The target is the molecular chaperone Tir from Fulvivirga: MDLNAFMQTYAEEIGGEYSEYDSKTSIIIVPLADDRFQTVLGKLKYSPRFDQLSIEFISKVCLYEPKMNLKALLEENANLNHSRFVISDEYIHVEAASFVDSATEEILKEIIQEVANVADEYEYKLTGEDIH

The starting binder is a nanobody (VHH) of 119 residues: EVQLVESGGGLVKPGGSLRLSCAASGFTDDMGWKAWFRQAPGKEREFVSKITSAGSTYYADSVKGRFTISRDNAKNSLYLQMNSLRAEDTAVYYCARVGLESFSAKRIWGQGTLVTVSS

Predicted starting complex, target first:
Amino acid sequence: MDLNAFMQTYAEEIGGEYSEYDSKTSIIIVPLADDRFQTVLGKLKYSPRFDQLSIEFISKVCLYEPKMNLKALLEENANLNHSRFVISDEYIHVEAASFVDSATEEILKEIIQEVANVADEYEYKLTGEDIH
Amino acid sequence: EVQLVESGGGLVKPGGSLRLSCAASGFTDDMGWKAWFRQAPGKEREFVSKITSAGSTYYADSVKGRFTISRDNAKNSLYLQMNSLRAEDTAVYYCARVGLESFSAKRIWGQGTLVTVSS
Repeated sequence: MDLNAFMQTYAEEIGGEYSEYDSKTSIIIVPLADDRFQTVLGKLKYSPRFDQLSIEFISKVCLYEPKMNLKALLEENANLNHSRFVISDEYIHVEAASFVDSATEEILKEIIQEVANVADEYEYKLTGEDIH
Repeated sequence: EVQLVESGGGLVKPGGSLRLSCAASGFTDDMGWKAWFRQAPGKEREFVSKITSAGSTYYADSVKGRFTISRDNAKNSLYLQMNSLRAEDTAVYYCARVGLESFSAKRIWGQGTLVTVSS
């Protein structure tokens, strides 16, 4: 699978935008309900634990602050189908991954939509601001 | 810093036409979709049309077939041709741009231009 070609085609299909970062990494702007939008980064990554090529999808939520209820985020992870909240580089992210060899385009589209919608929802819930 | 300035609004009779323009200044790249929104008195701002960086166009159902979005990237300008205008098209029309800034998308609004459709 050519991740960047898939990301570009899907962004056009949904009326979004596509930007290539490098041969293994690209970004789309996903249009959401009520004229909202969210950025999703897609990255090819070798998974040494599973000895397989993986596709990661990442969307930034907000800067992590110690006052945030991390227990609630961990509880919400159980309600997500494809993705999870993580802390990386002092930011809260929504992340998902799929192995290239078992991934279908339909599943990847579901993942992108979940990652985008959850990240957008929780940016507001955690900051009290609508940045988009 | 990008600034968006609309022009071309005015008073027009039902069935008439207007062409709105939106000039951008301080442009740093051409990534992102450009859009028109409108806000009628007492109503929420609503989507009218957008054009993506790839050139794909999208329209609200209420304006399909009557309005045409276009752009001139060399002039950094966005246009909305409005034909067969109706009283319900009366609104302040805003141009907007959504683009990437450090892996985050950002929307920028213009100041708006008033379109009045009245006998």

The site lies mainly on the target's strands, where Tyr21, Ile27, Ile29, Pro31, Phe37 and Leu41 offer a largely nonpolar surface. With them come the acidic Glu12, Glu17 and Asp35, and a loop whose Gly15 and Gly16 leave the backbone accessible. The nanobody meets the nonpolar surface with Trp33 of CDR1 and several side chains of CDR3, while CDR2 supplies hydrogen bonds. Residues are numbered sequentially along each chain, with no antibody numbering scheme. All structures here are predictions, and the differences in binding are computed from them, not measured.

The first mutant, R107T in CDR3, scores far below the starting design. The binder's Arg107 lies against target Phe37 and donates a hydrogen bond to the backbone of target Asp35. Arginine suits this double role, having a long stem and a flat, polar tip. Threonine is probably too short to do the same, although the mutant cannot be placed reliably enough to tell. Arg107 stays.

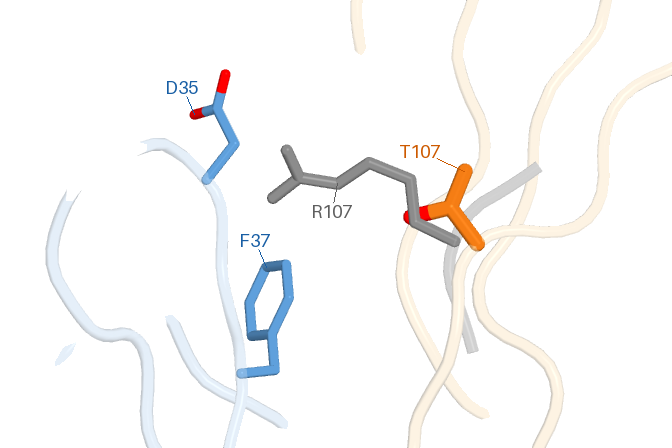
R107T is shown beside target Asp35 and Phe37, with the old side chain in gray, the new one in orange and the target's residues in blue. Each close-up shows one of several predicted models, with close polar atoms joined by dashes; the text follows the consensus of the predictions, so the two can differ.

Combining W33F in CDR1 with A54K in CDR2 has a strongly negative predicted effect. Trp33 spans target Gly16, Glu17, Ile29, Pro31 and Phe37 and makes a backbone hydrogen bond to Glu17. Phenylalanine picks up Gly15 but loses Pro31, Phe37 and that bond, and the binder's Val98 parts from target Ile29. Lys54 forms a salt bridge with target Glu12, which alanine only grazed. The lost packing is a plausible cause, but this pair does not separate the changes, and neither is kept.

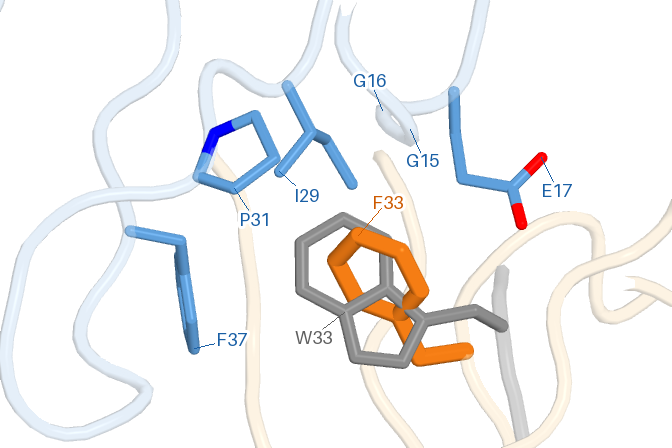
W33F is shown with target Gly15, Gly16, Glu17, Ile29, Pro31 and Phe37.

With K50R in CDR2, predicted binding is improved over the start. Lys50 rests on target Gly15 and hydrogen-bonds to its backbone. Arginine keeps the bond, gives up the packing and adds a salt bridge to target Asp35, which the binder's Phe47 now also touches. The longer side chain apparently lets one residue serve two parts of the site. This becomes the best design so far.

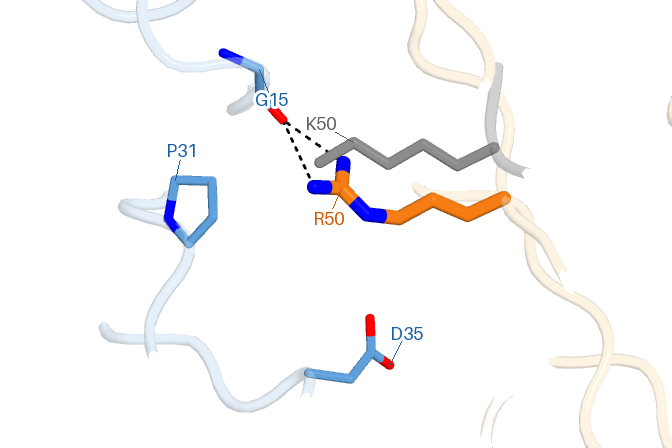
K50R is shown with target Gly15, Pro31 and Asp35.

The next mutant joins K34M in CDR1 to the reversion R50K, and it ranks higher than the best design so far. Lys50 retains the hydrogen bond to target Gly15, but binder positions 50 and 107 both lose salt bridges to target Asp35. Meanwhile the binder's Ala54 gains contact with target Glu12, and its Leu100 with target Ile29.

This mutant differs from the start only by K34M, so its advantage over the start belongs to methionine. Yet neither lysine nor methionine at 34 contacts the target consistently. The effect is presumably indirect, perhaps because an uncharged side chain supports the binding loops better. Met34 and Lys50 are carried forward.

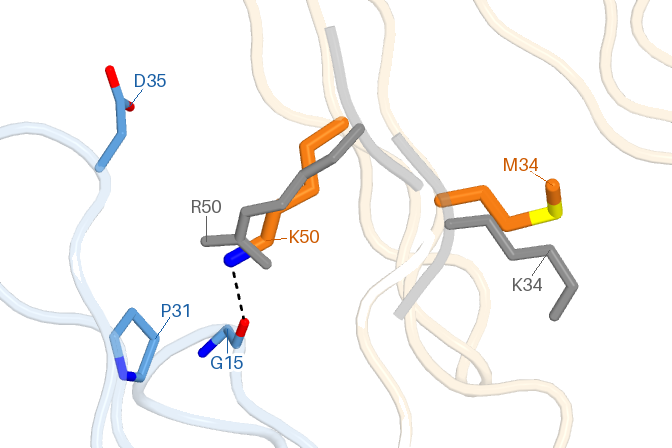
R50K and K34M are shown with target Gly15, Pro31 and Asp35.

Made alone on this new background, W33F is far inferior by the score. The prediction settles on no dependable arrangement of the complex, so the new contacts are unknown. Phenylalanine is aromatic, but its single ring probably cannot cover the stretch from target Gly16 to Phe37 as tryptophan does. The change is thus costly even without A54K, and Trp33 remains.

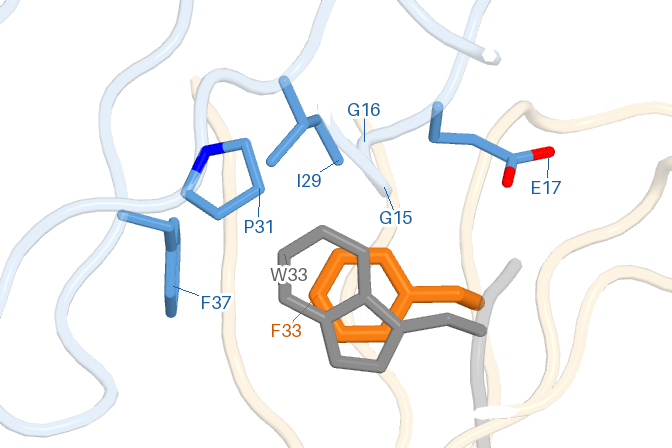
W33F appears among target Gly15, Gly16, Glu17, Ile29, Pro31 and Phe37.

G32Y in CDR1 together with A105Y in CDR3 greatly reduces predicted binding. Gly32 only brushes target Glu17, whereas the methyl group of Ala105 sits against target Ile29 and Phe37. Each change puts a large ring in place of a very small residue, so crowding is a reasonable guess. With no trustworthy model of the bound mutant, neither tyrosine can be singled out, and both are dropped.

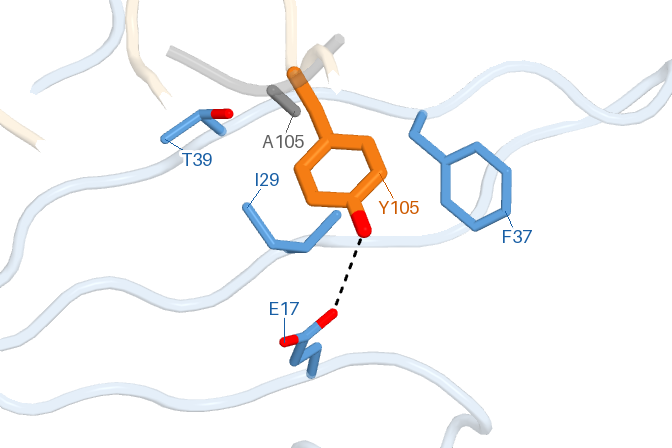
A105Y is shown with target Glu17, Ile29, Phe37 and Thr39.

G32S leaves predicted binding essentially unchanged. Serine, like glycine, makes only glancing contact with target Glu17. Position 32 therefore seems to have room for a small side chain, though the hydroxyl brings no evident benefit. The best design so far keeps Gly32.

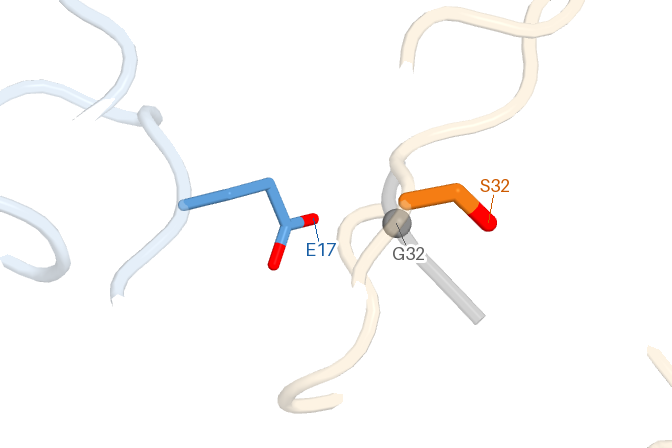
G32S is shown next to target Glu17.

The mutant R107M ranks far lower than the best design so far. Methionine still lies against target Phe37, but the hydrogen bond to the backbone of target Asp35 is gone, and the binder's Leu100 loses contact with target Ile29. Methionine mimics the flexible stem of arginine without its charge or hydrogen-bond donors. The result suggests that covering the aromatic ring is only part of what this position must do.

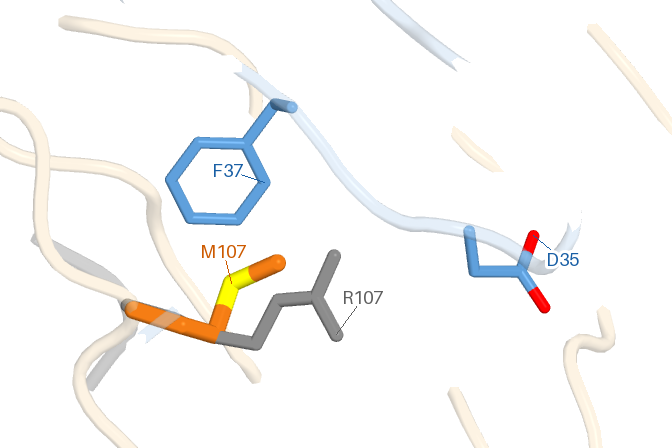
R107M is shown with target Asp35 and Phe37.

For R107L, the predicted effect is strongly negative. Leucine could in principle pack against target Phe37, but its side chain has nothing to donate to the Asp35 backbone. That reading rests on chemistry alone, since the mutant's position on the target is uncertain. Arginine is retained.

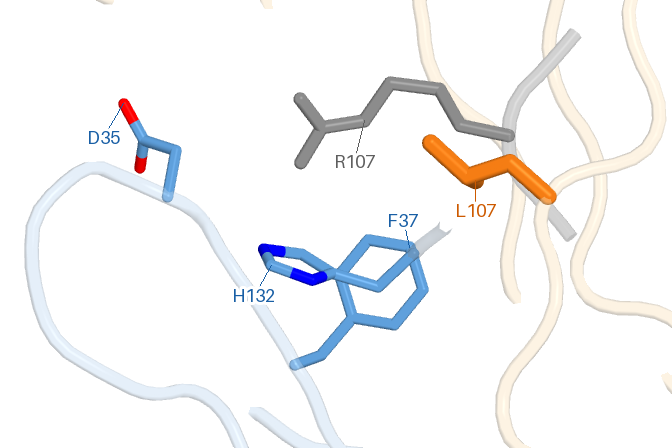
R107L is shown with target Asp35, Phe37 and His132.

T52S, in CDR2, scores far below the best design so far. Thr52 rests against target Gly15, where the absence of a side chain permits a close approach. Serine keeps the hydroxyl and lacks only a methyl group, yet no convincing bound arrangement emerges. The methyl may fill space against the target's loop, or the branched side chain may steady CDR2. Thr52 stays.

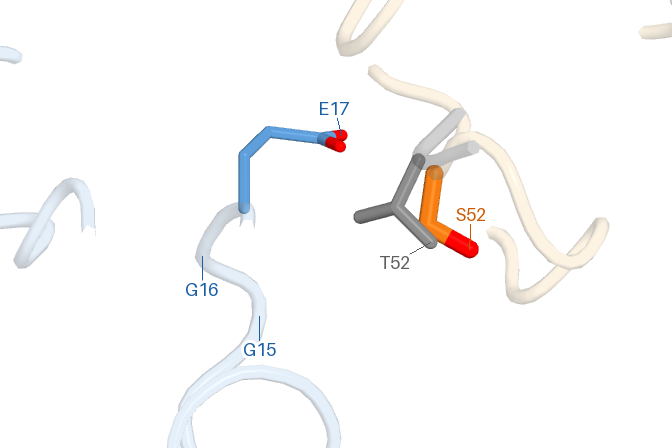
T52S is overlaid on the earlier design's pose, with target Gly15, Gly16 and Glu17.

With W33L, predicted binding is sharply reduced. Leucine preserves nonpolar character but lacks the broad, flat face that tryptophan presents to target Gly16, Glu17, Ile29, Pro31 and Phe37. Its own contacts cannot be assigned with confidence. Taken with the phenylalanine mutants, it suggests that size and shape matter here as well as hydrophobicity, and it is not kept.

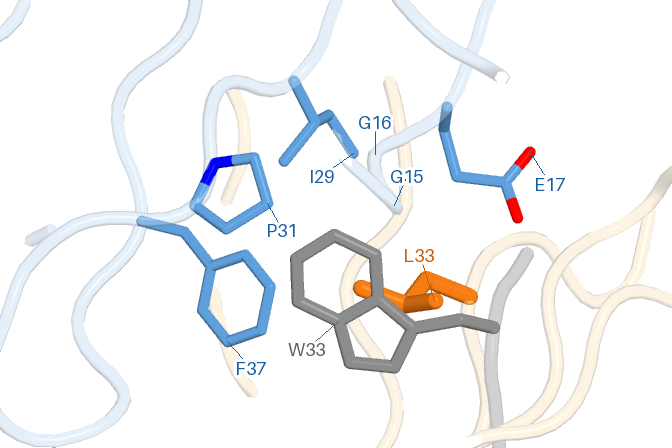
W33L is shown with target Gly15, Gly16, Glu17, Ile29, Pro31 and Phe37.

R107I is far inferior by the score, and it yields no reliable complex. Isoleucine branches close to the backbone and is wholly nonpolar, a poor imitation of an arginine that extends across target Phe37 to Asp35. Threonine, methionine, leucine and isoleucine differ in shape, but all lack a long-reaching, positively charged donor, which is the simplest explanation for their shared outcome.

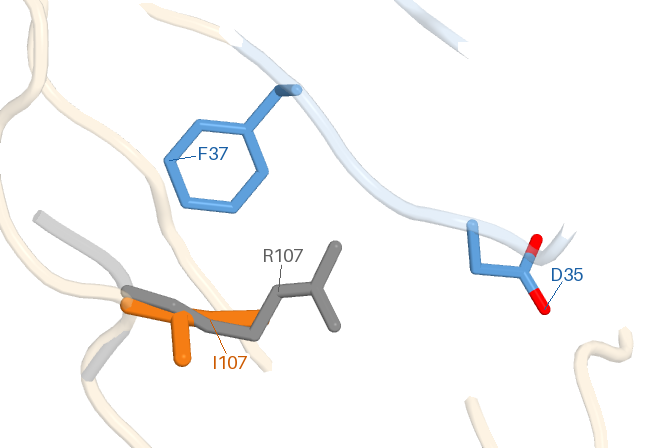
R107I is overlaid on the earlier design's pose, with target Asp35 and Phe37.

The double mutant carrying V98L and R107L, both in CDR3, ranks much lower than the best design so far. Val98 fits against target Ile29 and Phe37, and Arg107 shares that same ring. Where the leucines would sit is unresolved. Because R107L alone already carries a large penalty, this mutant says little about leucine at 98. Neither change is adopted.

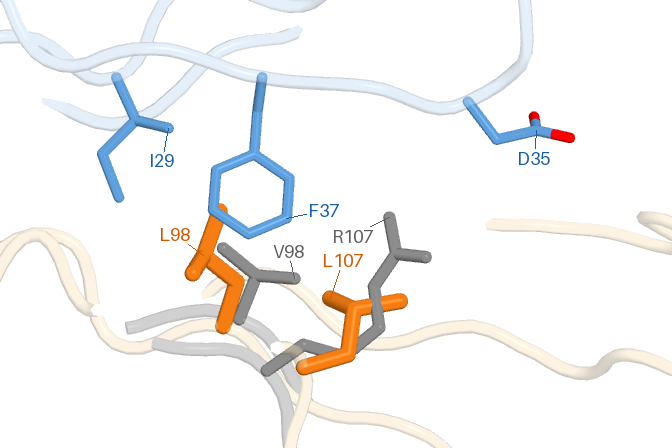
R107L and V98L are overlaid on the earlier design's pose, with target Ile29, Asp35 and Phe37.

G99Y, in CDR3, has a positive predicted effect. Despite its bulk, tyrosine only skims target Ile29, as glycine did. The difference appears in CDR1, where the binder's Met31 gains contact with target Glu17 and Ile29. Tyrosine may restrict the flexibility of CDR3 or nudge the neighbouring loop toward the target; either way, its benefit seems to be indirect. Tyr99 joins Met34 in the best design so far.

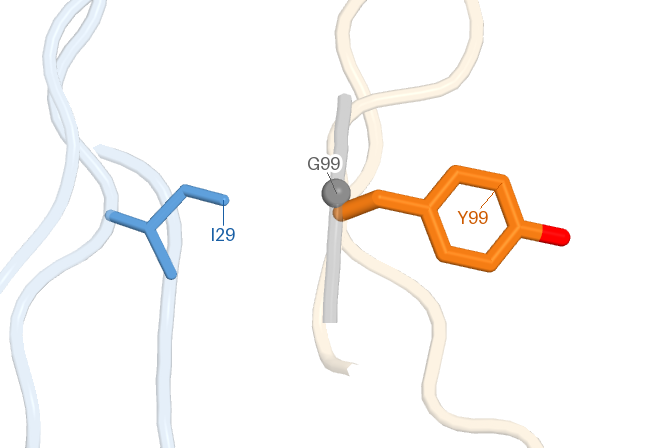
G99Y is shown next to target Ile29.

On the background containing Tyr99, W33F scores far below its parent. Phenylalanine keeps only the packing against target Glu17, giving up Gly16, Ile29, Pro31, Phe37 and the backbone hydrogen bond. The contacts of CDR2 shift too. The binder's Thr52 leaves target Gly15 and its Ala54 leaves target Glu12, while its Lys50 settles against Gly15 and its Tyr58 bonds to the Glu12 backbone. These gains apparently cannot replace the coverage that tryptophan provides, and Trp33 is kept.

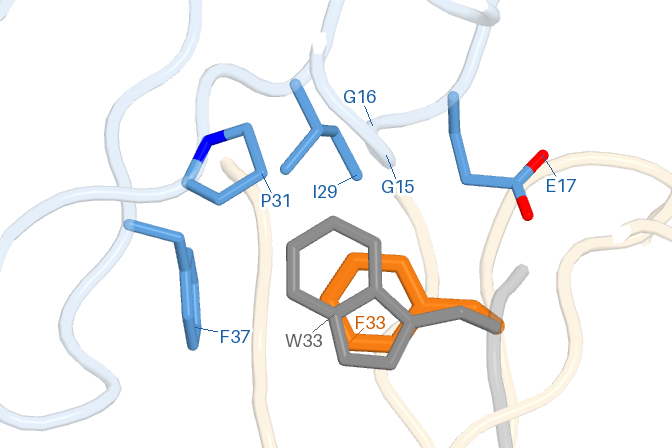
W33F is drawn alongside target Gly15, Gly16, Glu17, Ile29, Pro31 and Phe37.

Pairing M31K in CDR1 with A105F in CDR3 reduces predicted binding. Lys31 loses methionine's contacts with target Glu17 and Ile29 and scarcely reaches target Tyr18. Phe105 touches target Glu17, Ile27, Ile28 and Ile29 and makes a backbone hydrogen bond to Thr39, but lacks alanine's contact with target Phe37. At the same time, the binder's Trp33 loses target Gly16, Ile29 and Pro31. The new ring may be competing with tryptophan for the same surface, although the loss of Met31 could also account for the result. Both changes are set aside.

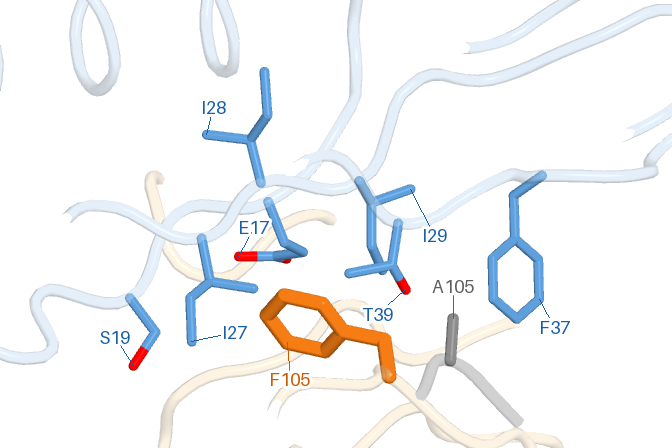
A105F is shown with target Glu17, Ser19, Ile27, Ile28, Ile29, Phe37 and Thr39.

The best design overall carries K34M and G99Y, has a confidently modelled interface and ranks far higher than the start: EVQLVESGGGLVKPGGSLRLSCAASGFTDDMGWMAWFRQAPGKEREFVSKITSAGSTYYADSVKGRFTISRDNAKNSLYLQMNSLRAEDTAVYYCARVYLESFSAKRIWGQGTLVTVSS

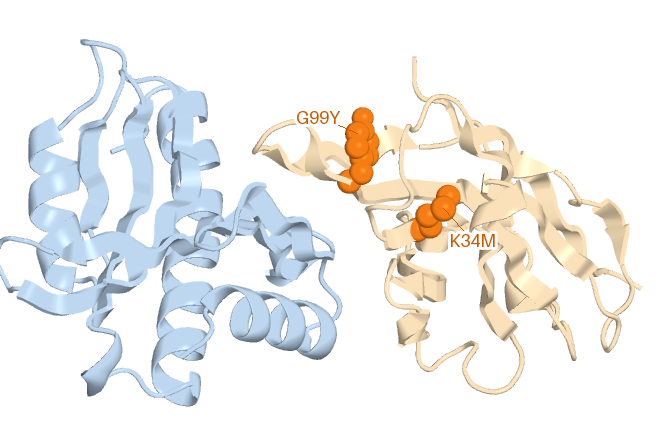
The whole final complex is shown with the target in pale blue, the binder in pale orange and the side chains changed by K34M and G99Y as orange spheres.

The predictions favor a binder that covers the nonpolar surface around target Ile29 and Phe37 while hydrogen-bonding to nearby loop backbone. Its clearest needs are the broad ring of tryptophan at 33 and an arginine at 107 that can both lie on target Phe37 and reach the Asp35 backbone. Threonine is strongly preferred to serine at 52, against target Gly15. The binder's Met31, Val98, Leu100, Phe103 and Ala105 complete the nonpolar face, and its Lys50 and Ser53 bond to target Gly15 and Glu17, respectively. Arginine also serves at 50, outranking lysine on the starting background. Methionine at 34 and tyrosine at 99 are favored despite little direct contact, probably because they support the residues that do touch the target.

The changes to avoid, by the same predictions, are a smaller side chain at 33, an uncharged one at 107 and the removal of the methyl group at 52. Aromatic rings at 105 are suspect as well, though they appear only in combination with other changes. A new salt bridge or extra packing is no assurance of better predicted binding when it comes with the loss of the contacts made by the binder's Trp33.